Student: A tyrosine sits beside an aspartate on one strand of this site. The target is a metal-sulfur cluster biosynthetic enzyme from Spirochaetia: MSDETQNPQIDASAEPSAPESAPASGSTEASGPSAPGSQTETIDQIWKEIGTVADPEIGIAITELGLVYDVQLDGDRALVTMTLTSMGCPVGPQIQTAVHGACLRVEGIEDAEVEIVFSPPWNPREMASEEAQMMLGIY

The starting binder is a nanobody: QVQLQESGGGLVQAGGSLRLSCAASGSNIELYNVGWYRQAPGKQRELVAVIRIRGPDYADSVKGRFTISRDNAKNTVYLQMDSLRPEDTAVYYCNAEPITRPSLEYWGQGTQVTVSS

Modelled complex:
Amino acid sequence: MSDETQNPQIDASAEPSAPESAPASGSTEASGPSAPGSQTETIDQIWKEIGTVADPEIGIAITELGLVYDVQLDGDRALVTMTLTSMGCPVGPQIQTAVHGACLRVEGIEDAEVEIVFSPPWNPREMASEEAQMMLGIY
Amino acid sequence: QVQLQESGGGLVQAGGSLRLSCAASGSNIELYNVGWYRQAPGKQRELVAVIRIRGPDYADSVKGRFTISRDNAKNTVYLQMDSLRPEDTAVYYCNAEPITRPSLEYWGQGTQVTVSS
């Protein structure tokens, strides 16, 4: 009985109920390796607060521009990975400071790490919202 | 939009290994958080591994046995599955979600993995 002995002789592998087409319902919320539920809510709040930060030269929220690549948690520390519109962006440190502050406004967050990366390169046609693309003059 | 095609499933003895591939077309896989999910008969679908910009993460049940990796030149994400057990028997699905957090997801059609004792 222990641990599914004799599995090859039991033709129970004929489970016709296996989904052949990928189900699209409700499973978009990953029940994955990170803590479910409360971590998801905290990450959503961090995204929301980061969405109040605008690029000061463009005047568009950095989340609408598609500059934020990832938000994760390490305990009570927010881990934000983001990029800039160009490698030499002079307002980069100002944006990083604003993002750091935005993370700290979220209940339960005691620290934040904001990492600037340039891979993948920012491409507003693929990454910015439709509204942001219109404001940037991209068609 | 990205299209995903899984391969590499099959029948394997317990303790054996398989490598699943999720080949992407229509977009660069590096622009997506890519995950492997599995669904065993009679069970709910569960996340197995995900590769994000910051790197991979794994369900506790597969840590140390499974490795997710990405090859940008081949536009493909792999799941290396070692030390397989009968409990790993499932249909494995590849999932891609744009990194900039639109609500869009893309799924492959799935590949069967069967682990016999």

Tutor: That tyrosine is the target's Y69, with both chains numbered sequentially rather than by an antibody scheme. Every structure and outcome here is a computed prediction, untested by experiment. Each step alters the best design so far, which we call the template.

Student: The binder's R101, in CDR3, has no steady contact. Is R101K expected to keep, gain or lose binding?

Tutor: Likely to keep it, and the template stays. Lysine only grazes the target's E126, M127 and A128, while the binder's T100 gains a hydrogen bond to the M127 backbone. Keeping the positive charge may explain why little changes.

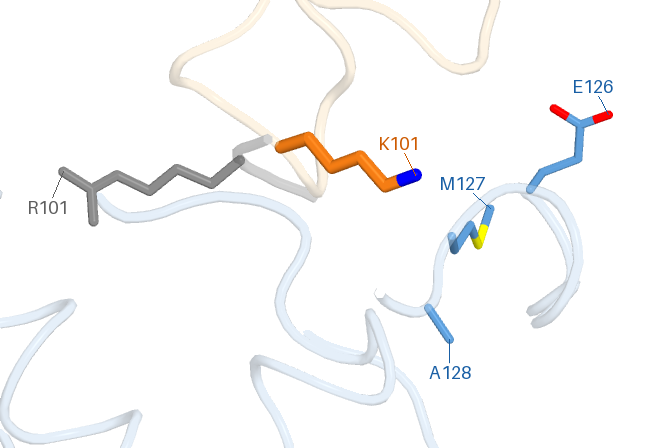
R101K near the target's E126, M127 and A128, with the old binder overlaid on the new pose, the old side chain gray, the new orange and target residues blue. Dashes in these pictures mark polar contacts in a single prediction; the discussion ignores those that don't recur across predictions.

Student: The binder's T100, also in CDR3, rests against the target's G66, Y69 and M127. Does T100I hurt predicted binding?

Tutor: No, it's essentially neutral, so threonine stays. The binder docks differently, yet isoleucine meets the same residues. Both side chains branch near the backbone, which may matter more than the hydroxyl.

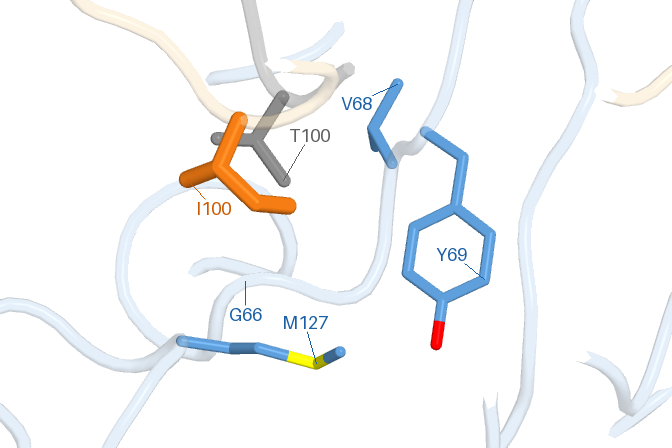
T100I with the target's G66, V68, Y69 and M127, the old binder overlaid on the new pose.

Student: The binder's I99, in CDR3, lies against the target's Y69 and P120, while its R101 is free. Quick check on I99V+R101K: predicted gain, loss or wash?

Tutor: A large loss. Valine keeps Y69 but loses P120, and lysine finds no lasting partner. Since R101K alone is neutral, I suspect the shorter side chain at 99.

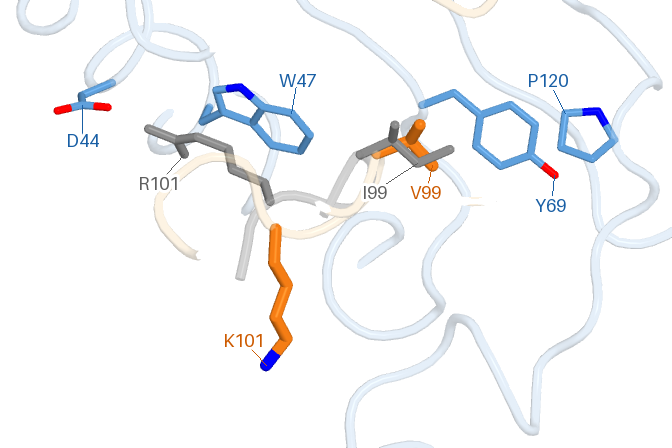
I99V+R101K with the target's D44, W47, Y69 and P120.

Student: In CDR2, the binder's R54 hydrogen-bonds to the target's T81 and forms a salt bridge with E115; the binder's Y58 brushes the target's P33. Does R54Q+Y58G make the modelled association less stable?

Tutor: Yes, less stable. Glutamine keeps the T81 hydrogen bond but, being neutral, cannot form the salt bridge. Glycine stays near P33 but may loosen the binder's backbone, so either replacement could be responsible.

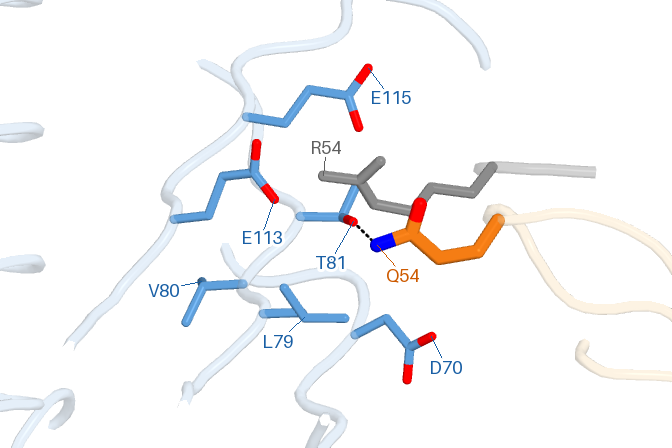
R54Q with the target's D70, L79, V80, T81, E113 and E115.

Student: Take the binder's R54 again, paired with the target's T81 and E115, and its unengaged R101. Is R54E+R101I predicted to be better, worse or the same as the template?

Tutor: Far worse, with no reliable docking arrangement to read contacts from. Glutamate would plausibly repel the target's E115 and D70, though the other replacement may contribute.

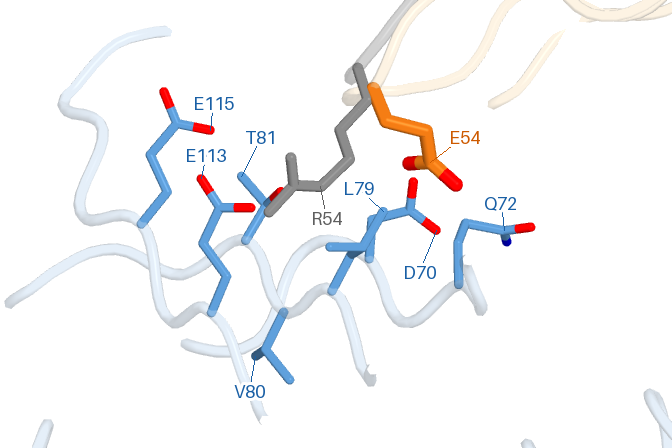
R54E laid onto the earlier pose, with the target's D70, Q72, L79, V80, T81, E113 and E115.

Student: The binder's L31, in CDR1, sits against the target's P120 and E126. Is predicted binding gained or reduced with L31I?

Tutor: Gained, and L31I enters the template. The binder settles differently, and isoleucine keeps both contacts while adding the target's M127. Its size matches leucine's, so its shape probably fits better between that loop proline and the helix.

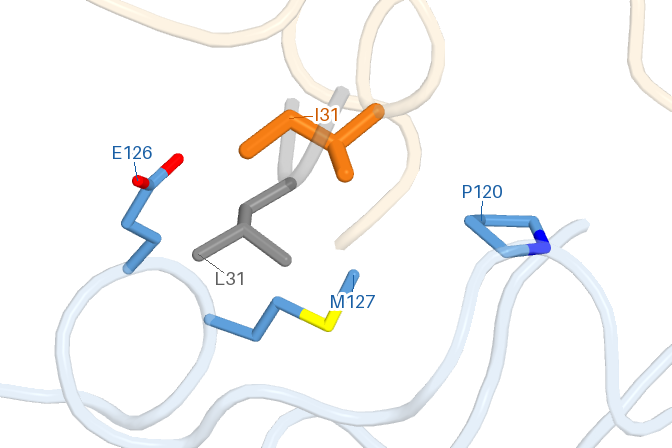
L31I with the target's P120, E126 and M127.

Student: The binder's I99 still touches the target's Y69 and P120. Is I99V alone expected to keep, gain or lose binding?

Tutor: Likely to lose it. The docking changes, and valine again holds Y69 without P120. It seems too short to cover enough of this nonpolar surface.

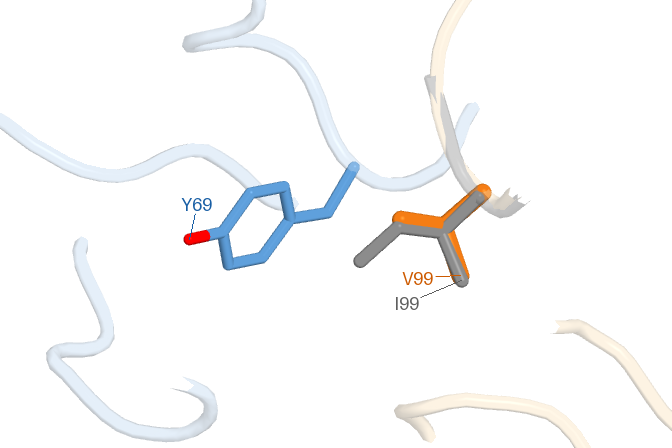
I99V with the target's Y69, the old binder overlaid on the new pose.

Student: The binder's P102, in CDR3, has no lasting partner. Before I order P102L, is it predicted to hurt binding?

Tutor: No, it helps, and joins L31I in the template. Leucine nestles against the target's E64, A128 and S129, although the binder's I53 slips away from P120. Leucine probably buries surface that proline cannot reach, and removing the ring may also free the loop.

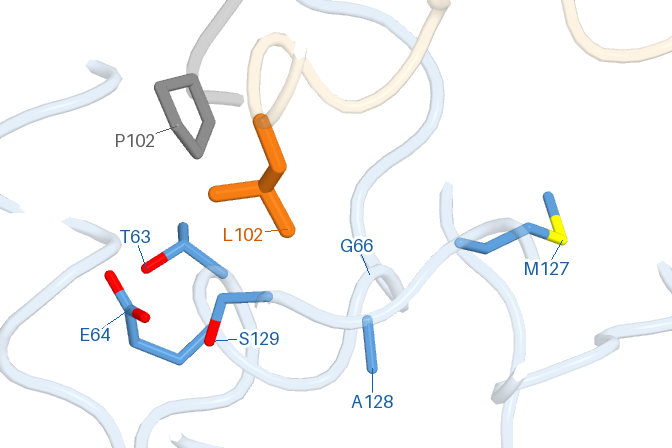
P102L with the target's T63, E64, G66, M127, A128 and S129.

Student: In CDR2, the binder's R52 forms a salt bridge with the target's D70, and its I53 skims Y69, D70, T81 and P120. R52V+I53Y: predicted gain, loss or wash?

Tutor: A large loss. Tyrosine spreads over the target's Y69, D70, T81 and V117 and hydrogen-bonds to the S119 backbone, but valine holds nothing. The lost salt bridge may outweigh those additions, or tyrosine may itself fit poorly.

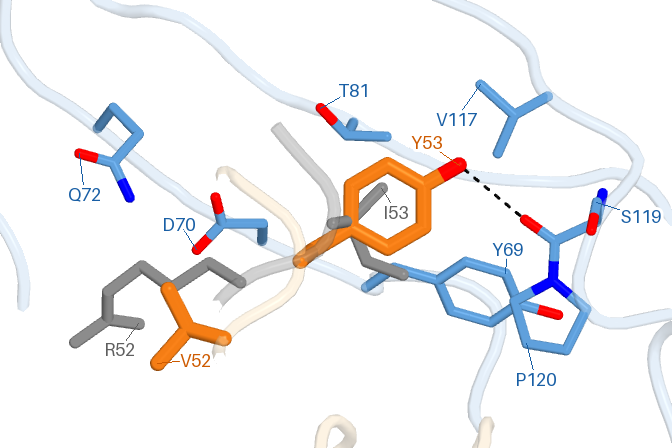
R52V+I53Y with the target's Y69, D70, Q72, T81, V117, S119 and P120.

Student: The binder's I31 meets the target's P120, E126 and M127. Does I31F make the modelled association less stable?

Tutor: Yes, much less stable. Phenylalanine touches the same residues, so the contacts don't explain it. The binder does move, and the ring may be too bulky where leucine and isoleucine fit.

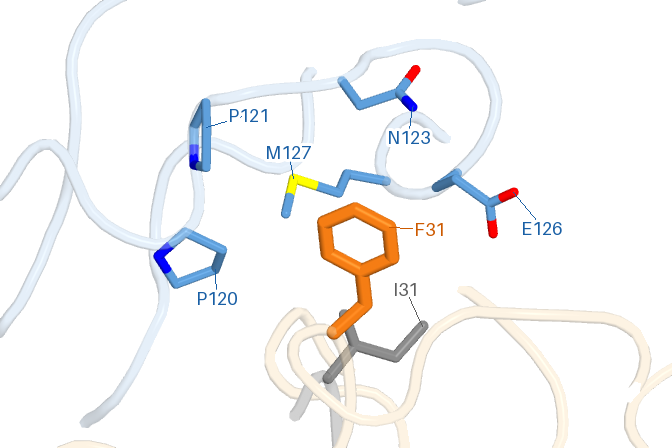
I31F with the target's P120, P121, N123, E126 and M127.

Student: The binder's A59, in CDR2, makes no steady contact. Its E105, in CDR3, leans on the target's P16 and hydrogen-bonds to the S17 backbone. Is A59M+E105Y predicted to be better, worse or the same?

Tutor: Worse. Methionine finds no partner, and tyrosine gives up both contacts, only grazing the target's A22. That loss may matter, but this stretch of the target looks flexible and neither replacement is isolated.

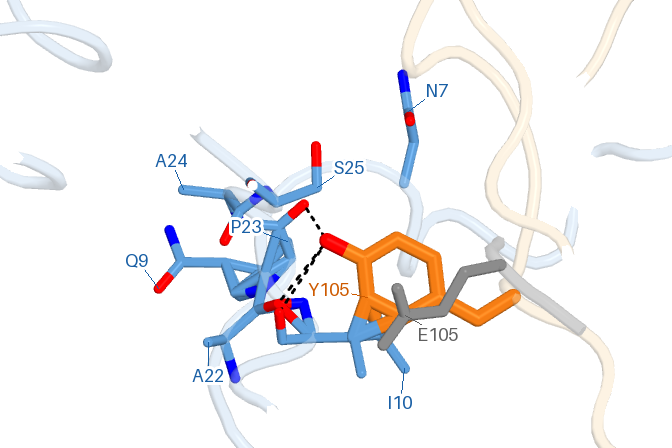
E105Y with the target's N7, Q9, I10, A22, P23, A24 and S25.

Student: The binder's I53 only lightly touches the target's Y69, D70, T81 and P120. Is predicted binding gained or reduced with I53L?

Tutor: Reduced. Leucine sits more firmly on Y69 and T81, so the contacts give no clear reason. Perhaps isoleucine's branching near the backbone better supports the loop between the binder's R52 and R54.

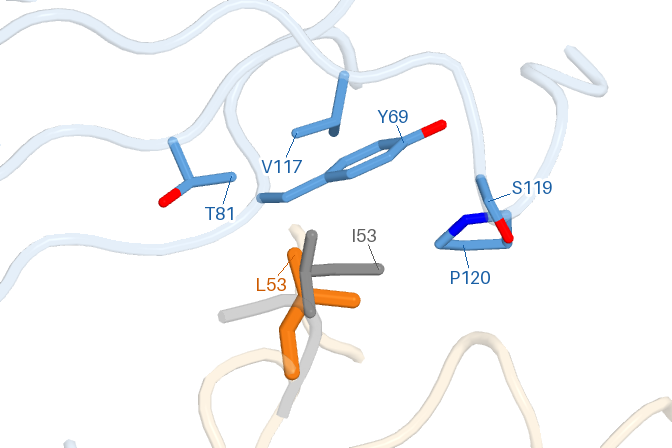
I53L with the target's Y69, T81, V117, S119 and P120.

Student: The binder's T100 now lies against the target's G66 and M127. Is T100Q expected to keep, gain or lose binding?

Tutor: Likely to lose a great deal, even though glutamine keeps both contacts and adds a hydrogen bond to the G66 backbone. With isoleucine tolerated earlier, I infer that a long polar side chain suits this spot less than a compact, branched one.

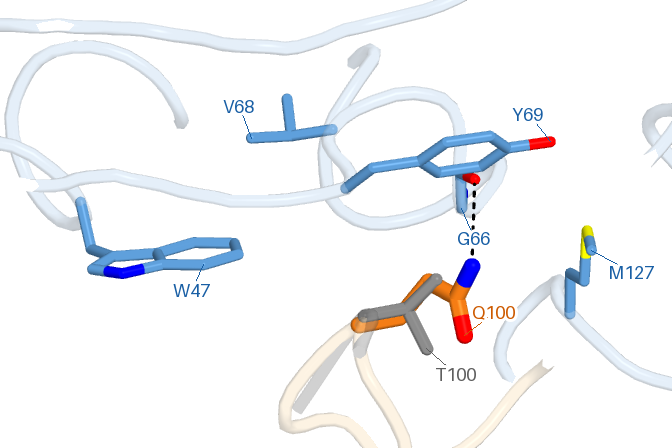
T100Q with the target's W47, G66, V68, Y69 and M127.

Student: The binder's R54 rests on the target's L79, hydrogen-bonds to T81 and pairs with E115. Does R54F hurt predicted binding?

Tutor: Yes, it suffers badly. Phenylalanine lies against the target's D70, Q72 and T81 but makes neither polar bond, and the binder's R52 also loses its salt bridge to D70. This acidic surface seems to need a positive charge, which fits the glutamine and glutamate variants too.

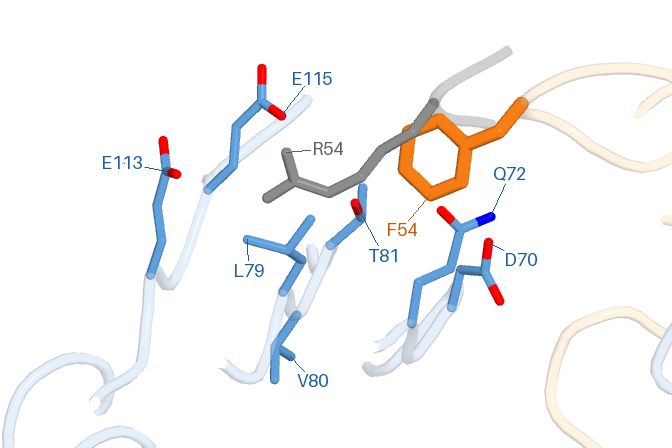
R54F with the target's D70, Q72, L79, V80, T81, E113 and E115.

Student: The binder's N28, in CDR1, has no steady partner, and in this template its I99 rests only on the target's Y69. N28K+I99M: predicted gain, loss or wash?

Tutor: A gain, and both are carried forward. Methionine spans the target's Y69 and P120, while the binder's I53 settles onto Y69, D70 and T81 and its T100 lets go of M127. Longer reach at 99 fits valine's losses. Lysine makes no lasting contact, but its charge could help against an acidic target, so neither replacement earns sole credit.

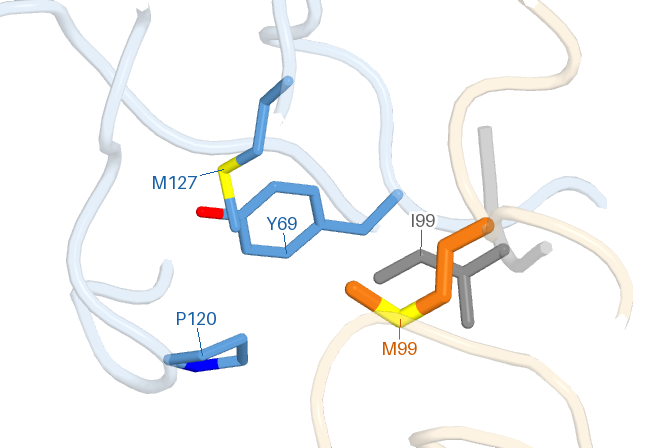
I99M with the target's Y69, P120 and M127.

Student: Which design is best overall?

Tutor: The one with N28K+L31I+I99M+P102L, predicted to bind far better than the start, with a confidently modelled interface: QVQLQESGGGLVQAGGSLRLSCAASGSKIEIYNVGWYRQAPGKQRELVAVIRIRGPDYADSVKGRFTISRDNAKNTVYLQMDSLRPEDTAVYYCNAEPMTRLSLEYWGQGTQVTVSS

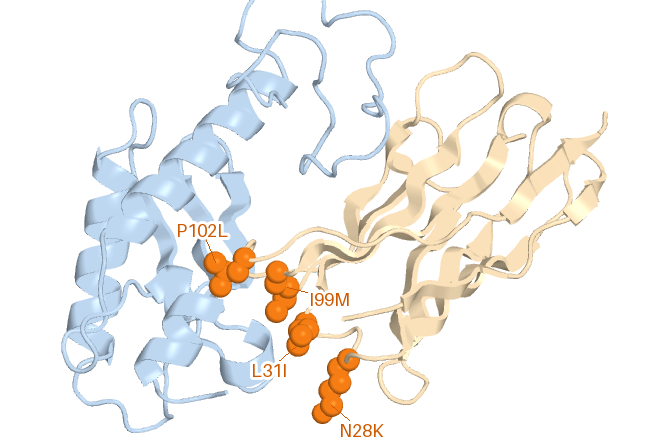
The final complex, target pale blue and binder pale orange, with side chains that differ from the start as orange spheres.

Student: So what does this target want from a binder?

Tutor: The predictions favor positive charges on the acidic strands: the binder's R52 against the target's D70, and its R54 against E115. The binder's R101 also ends up pairing with the target's D44 and resting on W47, though no step tests that contact.

They also favor well-fitted nonpolar side chains. The binder's I31 covers the target's P120, E126 and M127; its M99 spans Y69 and P120; its I53 rests on Y69, D70 and T81; and its L102 reaches E64, A128 and S129. Binder position 100 suits something compact and branched beside the target's G66.

They argue against removing the arginines at binder positions 52 and 54, shortening 99, or placing phenylalanine at 31, leucine at 53 or glutamine at 100. An extra contact or hydrogen bond does not by itself mean better predicted binding.